Side-chain replacements in a nanobody designed against a CdiI immunity protein

The target is a bacterial CdiI immunity protein domain-containing protein: MRVGKHTIFMIKFITDFINGEIERYFFDLDYSAYVIEHFPHMEYENSELADKFAHTVDRAYELGTSPGLSDEEFRMEIANAFNEWLGEKRPNLI

The starting nanobody, numbered sequentially rather than by an antibody scheme: EVQLVESGGGLVQPGGSLRLSCAASGFNFNYAFMSWVRQAPGKGLEWVAVINGNGNIIDYVDSVKGRFTISRDNAKKSLYLQMNSLRAEDTAVYYCARGPPPEFYYPFGRDVRGQGTLVTVSS

In silico complex, binder last:
């Protein structure tokens, strides 16, 4: 699929959180600002993919900021949404 | 401990082919952007190719498009670079690196590269 630097930035930011390279505190500190900055450009780069981001990752972020989720549970919810956003029906690209 | 170990370099004639491999460990390979970067003698680092975790986002530097193919095997935690139609200007140390090219970095991101494998294209 075709994407640009803004979509790649957000993918890297989110996957670094999923991978444990960014702790929850730092993820939360930057997430909303990065969405505000990058999302309009992501729409230009690939509007269908940007719309899907809004309905998967961004929705999971909003729902997962409620009390009651551990950082690990939240990371798993973000990973599941990320897989829906970019991971087609195939589990791996072997 | 994050580790990346490249292999497959060697001496090859112009027009030849090589396949580079990179074995990864110590991180969730399936969710990581992976890149190949190279350093020609006396030159700086040049990004060569990038692939995202599930392999549906791929890009190359213009000078290698149509000749090089990046791929990954997530079950084996391995990254590959198939290099065809090699030219003398492809002579470099090739590094496996975690992450996309640096212009996509945010302030808190940290990425790592291996020790490199030498590719020499010479008659």
């Amino acid at each position: 699929m075709r994407v640009g630097k803004h979509t790649i930035f957000m993918i890297k930011f989110i996957t670094d959180f999923i991978n444990g390279e960014i702790e929850r505190y730092f993820f939360d500190l930057d997430y909303s600002a990065y969405v505000i900055e990058h999302f309009p450009h992501m729409e230009y780069e690939n509007s269908e993919l940007a719309d899907k981001f809004a309905h998967t990752v961004d929705r999971a972020y909003e729902l997962g900021t409620s009390p009651g989720l551990s950082d690990e549970e939240f990371r798993m919810e973000i990973a599941n949404a990320f897989n829906e956003w970019l991971g087609e029906k195939r589990p791996n690209l072997i | 401990e994050v580790q990346l170990v490249e292999s497959g370099g060697g001496l090859v004639q112009p027009g030849g082919s090589l396949r580079l491999s990179c074995a990864a460990s110590g991180f969730n390979f399936n969710y990581a952007f992976m890149s190949w970067v190279r350093q020609a003698p006396g030159k700086g680092l040049e990004w060569v190719a990038v692939i995202n975790g599930n392999g549906n986002i791929i890009d190359y530097v213009d000078s290698v498009k149509g000749r090089f193919t990046i791929s990954r095997d997530n079950a084996k935690k391995s990254l590959y670079l198939q290099m065809n139609s090699l030219r003398a200007e492809d002579t470099a140390v090739y590094y496996c690196a975690r992450g996309p090219p640096p212009e996509f970095y945010y302030p808190f991101g940290r990425d790592v590269r291996g020790q490199g494998t030498l590719v020499t294209v010479s008659s």

All structures and binding effects described here are computed predictions, which only experiments could confirm.

(1) The starting nanobody is the first template, the best design so far against which a replacement is judged. Y31->H changes a CDR1 tyrosine that rests against target T15, I18, F82 and N83 and hydrogen-bonds to N83. The result is a large predicted loss. No reliable binding arrangement emerges, perhaps because the smaller, more polar histidine covers this partly hydrophobic patch poorly.

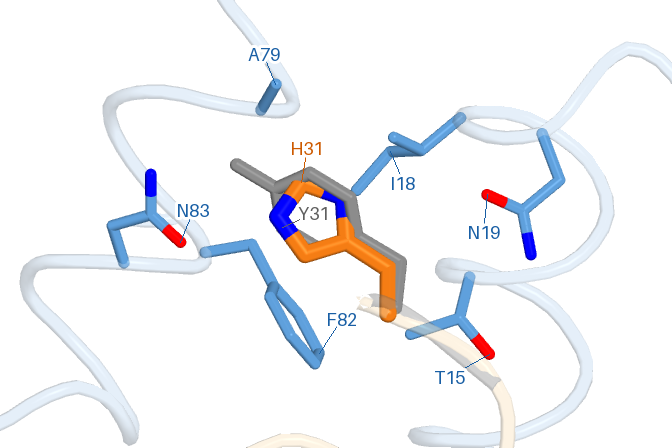
Y31->H laid onto the template's pose, with the old side chain in gray, the new one in orange and target T15, I18, N19, A79, F82 and N83 in blue. These views use one predicted model apiece and draw its polar contacts as dashes; some don't hold up in repeat predictions, and the text doesn't count them.

(2) F104->Y adds a hydroxyl to a CDR3 ring that lies against target K5 and I8. The design comes out behind in the prediction. Its placement is uncertain, so the new contacts cannot be read, but a polar group may be awkward beside I8 and the hydrocarbon stem of K5.

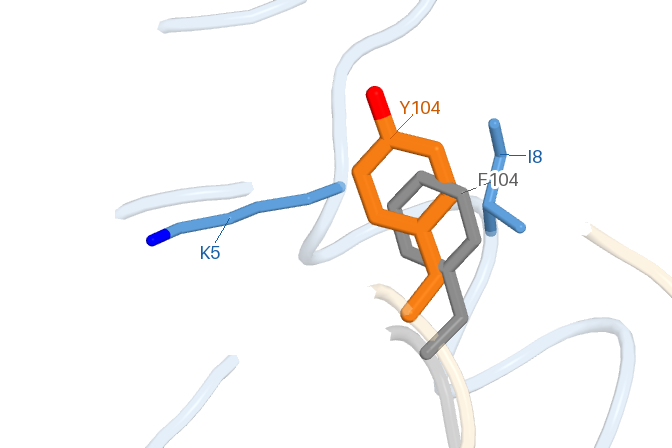
F104->Y beside target K5 and I8.

(3) Y105->I puts a branched aliphatic side chain in place of a CDR3 tyrosine that leans on target K12. This design is inferior by the score. The nanobody is not placed with confidence, leaving it unclear whether the cost comes from removing the tyrosine or from the particular shape of isoleucine.

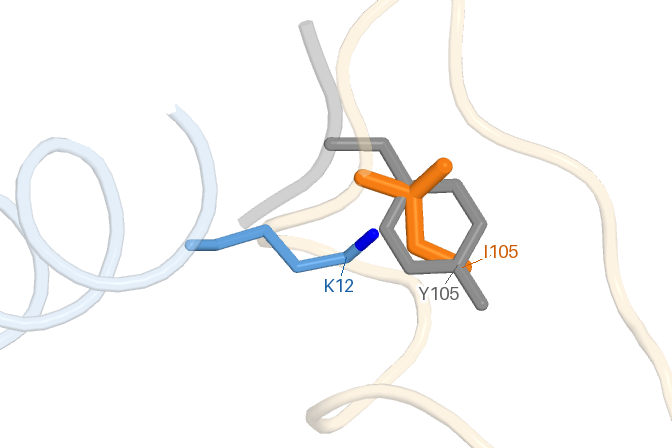
Y105->I beside target K12.

(4) N56->I alters CDR2, where the asparagine touches target M1, shares a backbone-to-backbone hydrogen bond with it, and also bonds to the backbone of target L86. The calculation strongly disfavors the replacement. It yields no dependable complex. Isoleucine has no side-chain hydrogen-bonding group, and its branching may also resist a loop conformation that asparagine adopts easily.

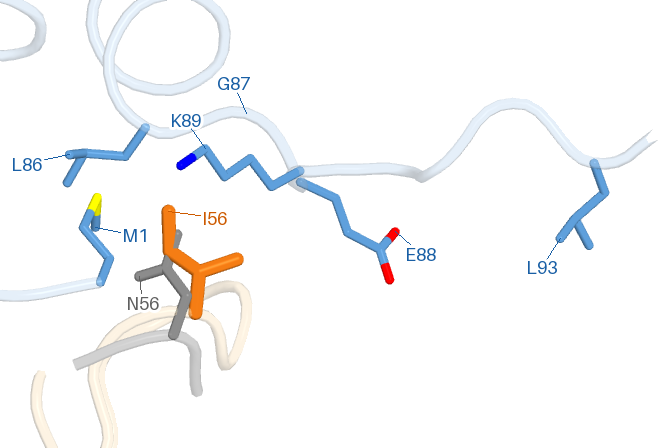
N56->I with target M1, L86, G87, E88, K89 and L93.

(5) G109->S adds a small polar side chain at a CDR3 position with no lasting contact with the target. The design is far superior by the score and becomes the template. The serine only grazes target K12, which hardly explains so large an effect. One possibility is that replacing the flexible glycine steadies the loop in a shape suited to binding.

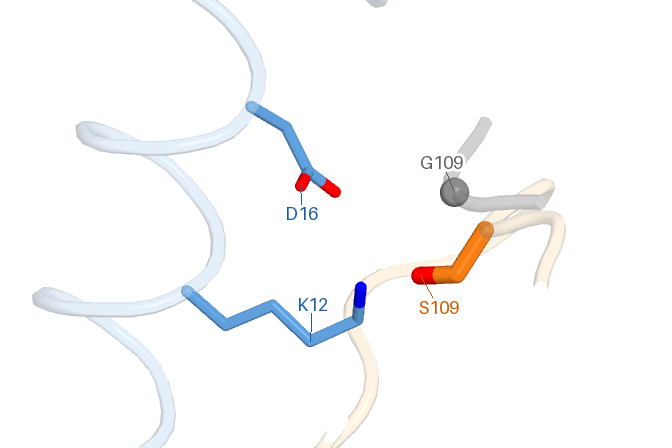
G109->S near target K12 and D16.

(6) Y105->V, made on the template carrying S109, shortens the side chain that lies against target K12. It brings a large predicted gain, and the template now carries both S109 and V105. Valine keeps the K12 contact, while binder R98 now sits near target K12 and binder D111 near target D16. Those like-charge approaches do not explain a gain. Compact valine may let the loop settle better than tyrosine or isoleucine does, although isoleucine was tried without S109, so the comparison is imperfect.

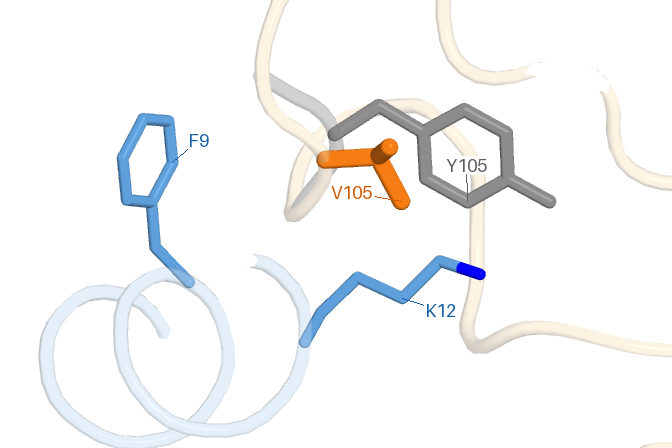
Y105->V with target F9 and K12.

(7) F104->Y is now made on the updated template, where the phenylalanine still meets target K5 and I8. The replacement is predicted to be harmful. Tyrosine keeps both partners, so no missing contact accounts for the result. A loss on both templates suggests that the hydroxyl gives up contact with water and gains no hydrogen bond in return.

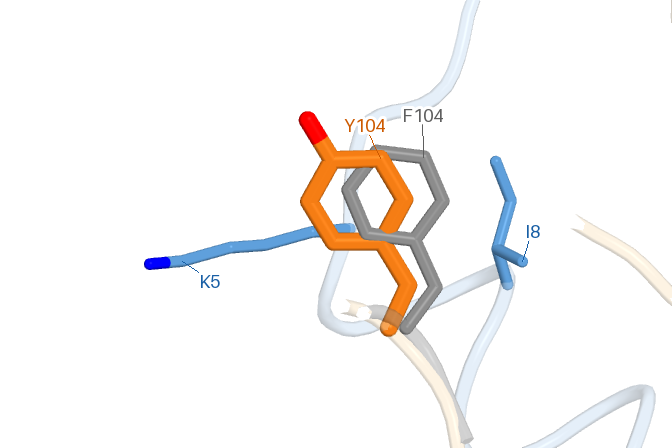
F104->Y with target K5 and I8.

(8) P107->Q exchanges a CDR3 proline that only brushes target Y34. The design comes out far behind in the prediction. Glutamine finds no stable partner on the target, the nanobody shifts, and binder R98 is no longer close to target K12. Proline restricts backbone rotation, so its likely contribution is to the shape of the loop.

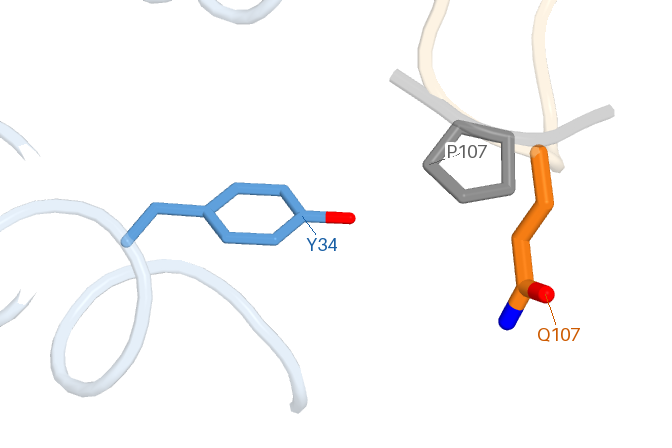
P107->Q near target Y34.

(9) N56->D places a negative charge on the CDR2 residue whose backbone hydrogen-bonds to that of target M1. The predicted loss is large. Aspartate lacks that bond and merely skims the target stretch from L86 to R90. Binder N54 also loses its bond to the target L86 backbone, and binder Y31 loses contact with target F82. A charge may be poorly tolerated near backbone carbonyls and target E88; with the isoleucine result, this points to a preference for a neutral, polar residue.

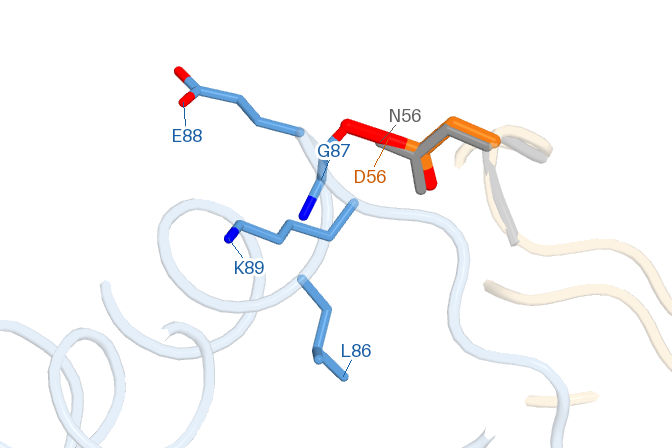
N56->D with target L86, G87, E88 and K89, the template laid onto the new pose.

(10) Y106->W enlarges a CDR3 residue that nestles among target F9, K12, F13, D16, I22 and Y34 and hydrogen-bonds to D16. The design is far inferior by the score. The prediction does not settle on a trustworthy complex. The indole is plausibly too bulky for this site, and it cannot present a hydrogen-bond donor just as tyrosine does.

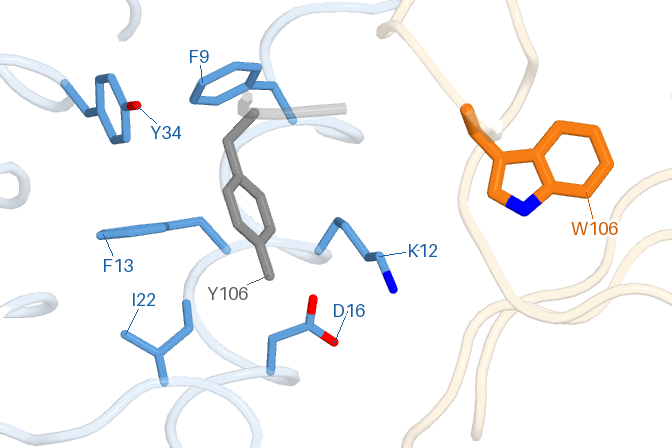
Y106->W laid onto the template's pose, among target F9, K12, F13, D16, I22 and Y34.

(11) I57->W introduces a large aromatic group where a CDR2 isoleucine contacts target M1 and V3. It is heavily disfavored by the calculation. The nanobody's position becomes uncertain. Both residues are hydrophobic, so the likelier difficulty is fitting a broad, rigid ring beside the target's N-terminus.

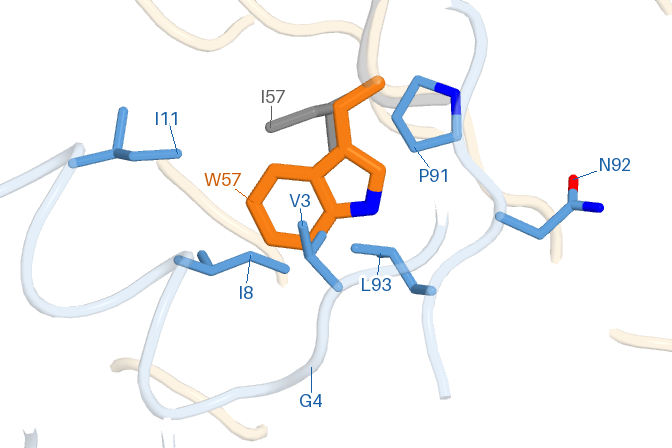
I57->W laid onto the template's pose, with target V3, G4, I8, I11, P91, N92 and L93.

(12) Y106->F removes the hydroxyl that bonds to target D16, keeping the ring that sits among the target's hydrophobic side chains. A large predicted loss follows. Phenylalanine still touches target F9, F13, I22 and Y34, but no longer K12 or D16. Because only the hydroxyl differs, this is good evidence that the site rewards the hydrogen bond as well as aromatic packing.

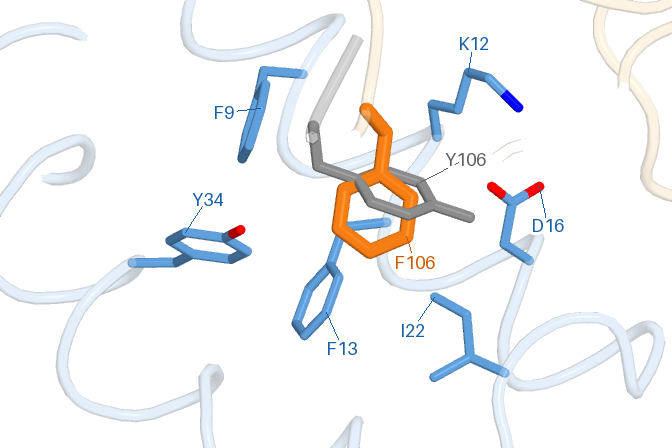
Y106->F among target F9, K12, F13, D16, I22 and Y34.

(13) Y31->N substitutes a short amide for the ring that covers target T15, I18, F82 and N83. The design falls far behind in the prediction. Asparagine hydrogen-bonds to target N19 instead, and binder R110 gains a salt bridge to target E21, while binder N54 loses its bond to target L86. The new polar contacts apparently cannot make up for the lost packing, in keeping with the histidine result.

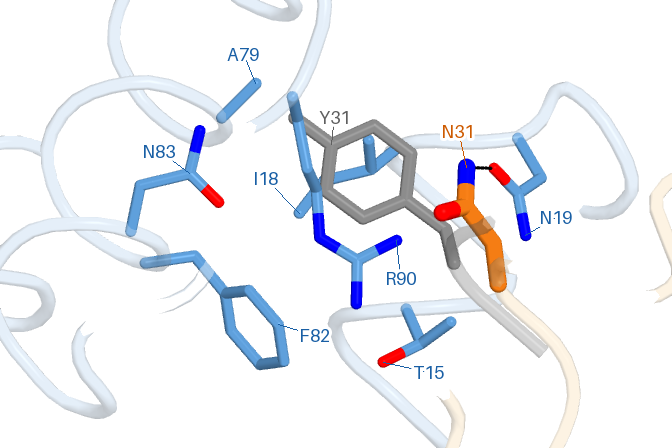
Y31->N with target T15, I18, N19, A79, F82, N83 and R90.

(14) I57->V trims one carbon from the side chain resting on target M1 and V3. This is predicted to be very harmful. Valine retains both partners and binder R110 gains a salt bridge to target E21, so the contacts do not explain the loss. With tryptophan also disfavored, the position may need a close match in size.

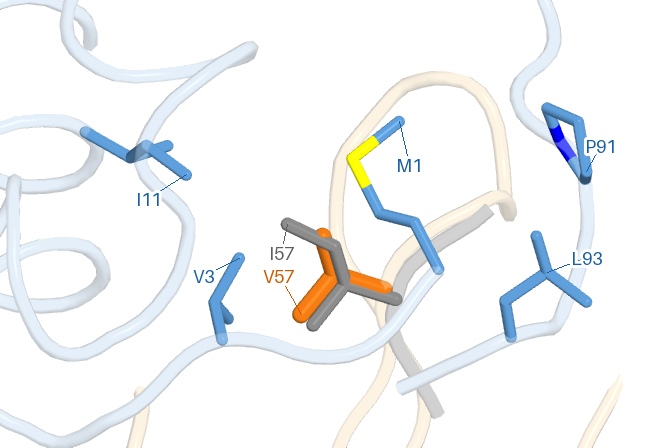
I57->V with target M1, V3, I11, P91 and L93.

(15) R98->Y replaces a CDR3 arginine that forms a salt bridge with target E21 and lies near the positive charge of target K12. By the score, the design is far inferior. Tyrosine hydrogen-bonds to target D16, but the nanobody moves, and binder D111 leaves both D16 and its salt bridge with target K12. Losing the salt bridges probably costs more than separating the like charges saves.

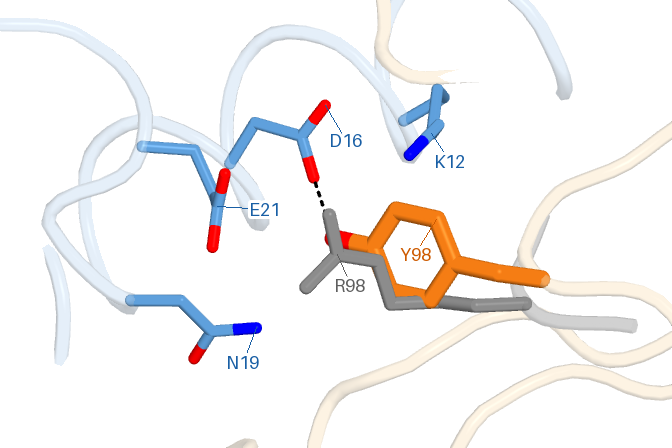
R98->Y with target K12, D16, N19 and E21.

(16) F104->S swaps the ring against target K5 and I8 for a small polar group. The calculation disfavors it by a wide margin. Serine still reaches both residues, but binder V105 loses contact with target K12, and binder N54 its bond to target L86. Serine presumably buries too little surface to support the surrounding interface as phenylalanine does.

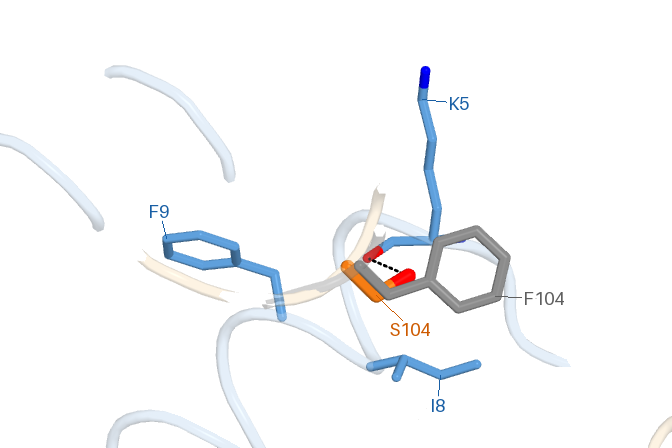
F104->S with target K5, I8 and F9.

(17) F33->Y adds a hydroxyl to the CDR1 phenylalanine seated against target I8, I11 and K12. The outcome is a large predicted loss. There is no convincing bound arrangement to inspect. In such a nonpolar setting, the hydroxyl may lack either room or a hydrogen-bond partner.

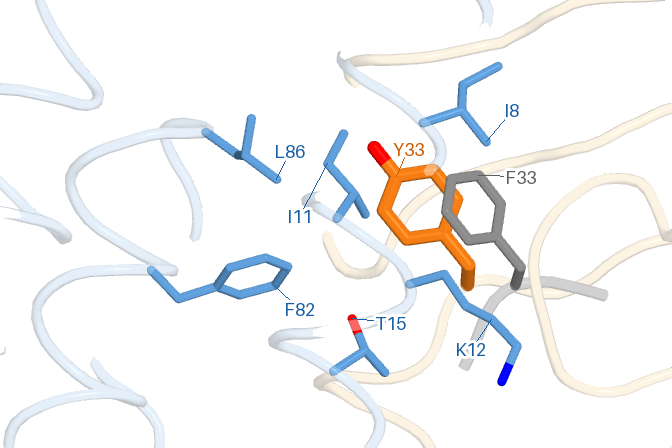
F33->Y with target I8, I11, K12, T15, F82 and L86.

(18) I58->S puts a small polar residue at a CDR2 position that makes no persistent contact with the target. It is predicted to be highly harmful. Serine does not engage the target either, but nearby binder N56 loses its backbone hydrogen bond to target M1. The isoleucine may therefore act indirectly, by holding CDR2 in shape.

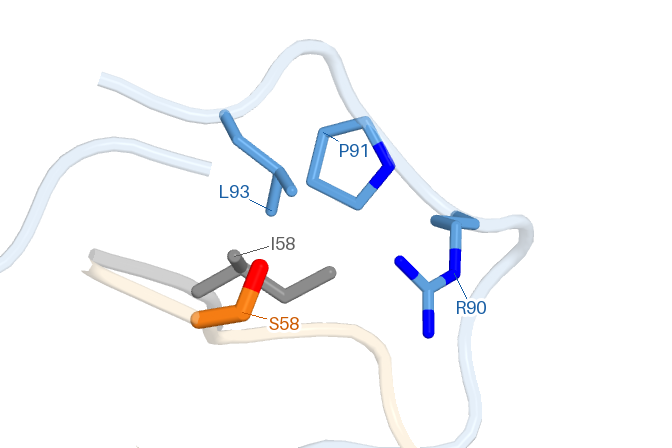
I58->S with target R90, P91 and L93.

(19) I58->Y places an aromatic ring at the same position, where isoleucine has no regular partner on the target. The design comes out far behind in the prediction. Its binding arrangement is unresolved, so contacts offer no explanation. Since smaller and larger residues both fare poorly, isoleucine's branched shape may suit the nanobody's own local structure.

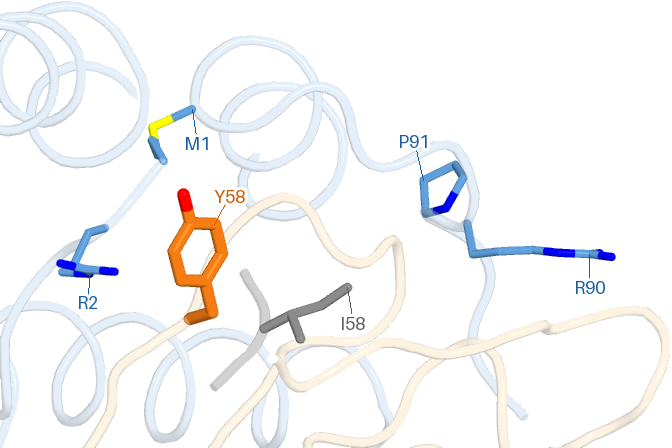
I58->Y with target M1, R2, R90 and P91.

The best design overall is design 6, which carries G109->S/Y105->V and is far superior to the start by the score, with a confidently predicted interface.

Its sequence: EVQLVESGGGLVQPGGSLRLSCAASGFNFNYAFMSWVRQAPGKGLEWVAVINGNGNIIDYVDSVKGRFTISRDNAKKSLYLQMNSLRAEDTAVYYCARGPPPEFVYPFSRDVRGQGTLVTVSS

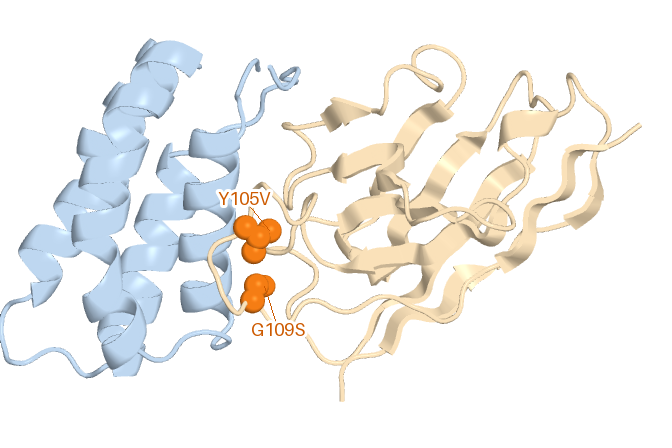
The whole final complex, with the target in pale blue, the binder in pale orange and the side chains that differ from the start, V105 and S109, as orange spheres.

The predictions favor a binder that covers the target's helical surface with closely matched aromatic side chains. Binder position 106 prefers tyrosine, whose ring meets target F9, F13, I22 and Y34 while its hydroxyl bonds to D16. Binder position 31 also prefers tyrosine, spanning target T15, I18 and F82 and bonding to N83. Binder positions 33 and 104, both against target I8, do better with phenylalanine than with tyrosine.

Around these rings, the calculation favors binder R98 paired with target E21, in an arrangement that also pairs binder D111 with target K12. In CDR2 it prefers neutral asparagine at 56 and isoleucine at 57 against the target's N-terminus, with binder N54 bonding to the target L86 backbone. In CDR3 it prefers compact valine at 105 against target K12. Binder S109, P107 and I58 are favored despite little or no contact, probably because they shape the loops.

The changes to avoid, according to these predictions, are tryptophan at binder positions 57 and 106, smaller side chains at 31, 57 and 104, a negative or branched hydrophobic residue at 56, and loss of the charge at 98 or the hydroxyl at 106. A ring hydroxyl appears worthwhile only where the target offers it a partner.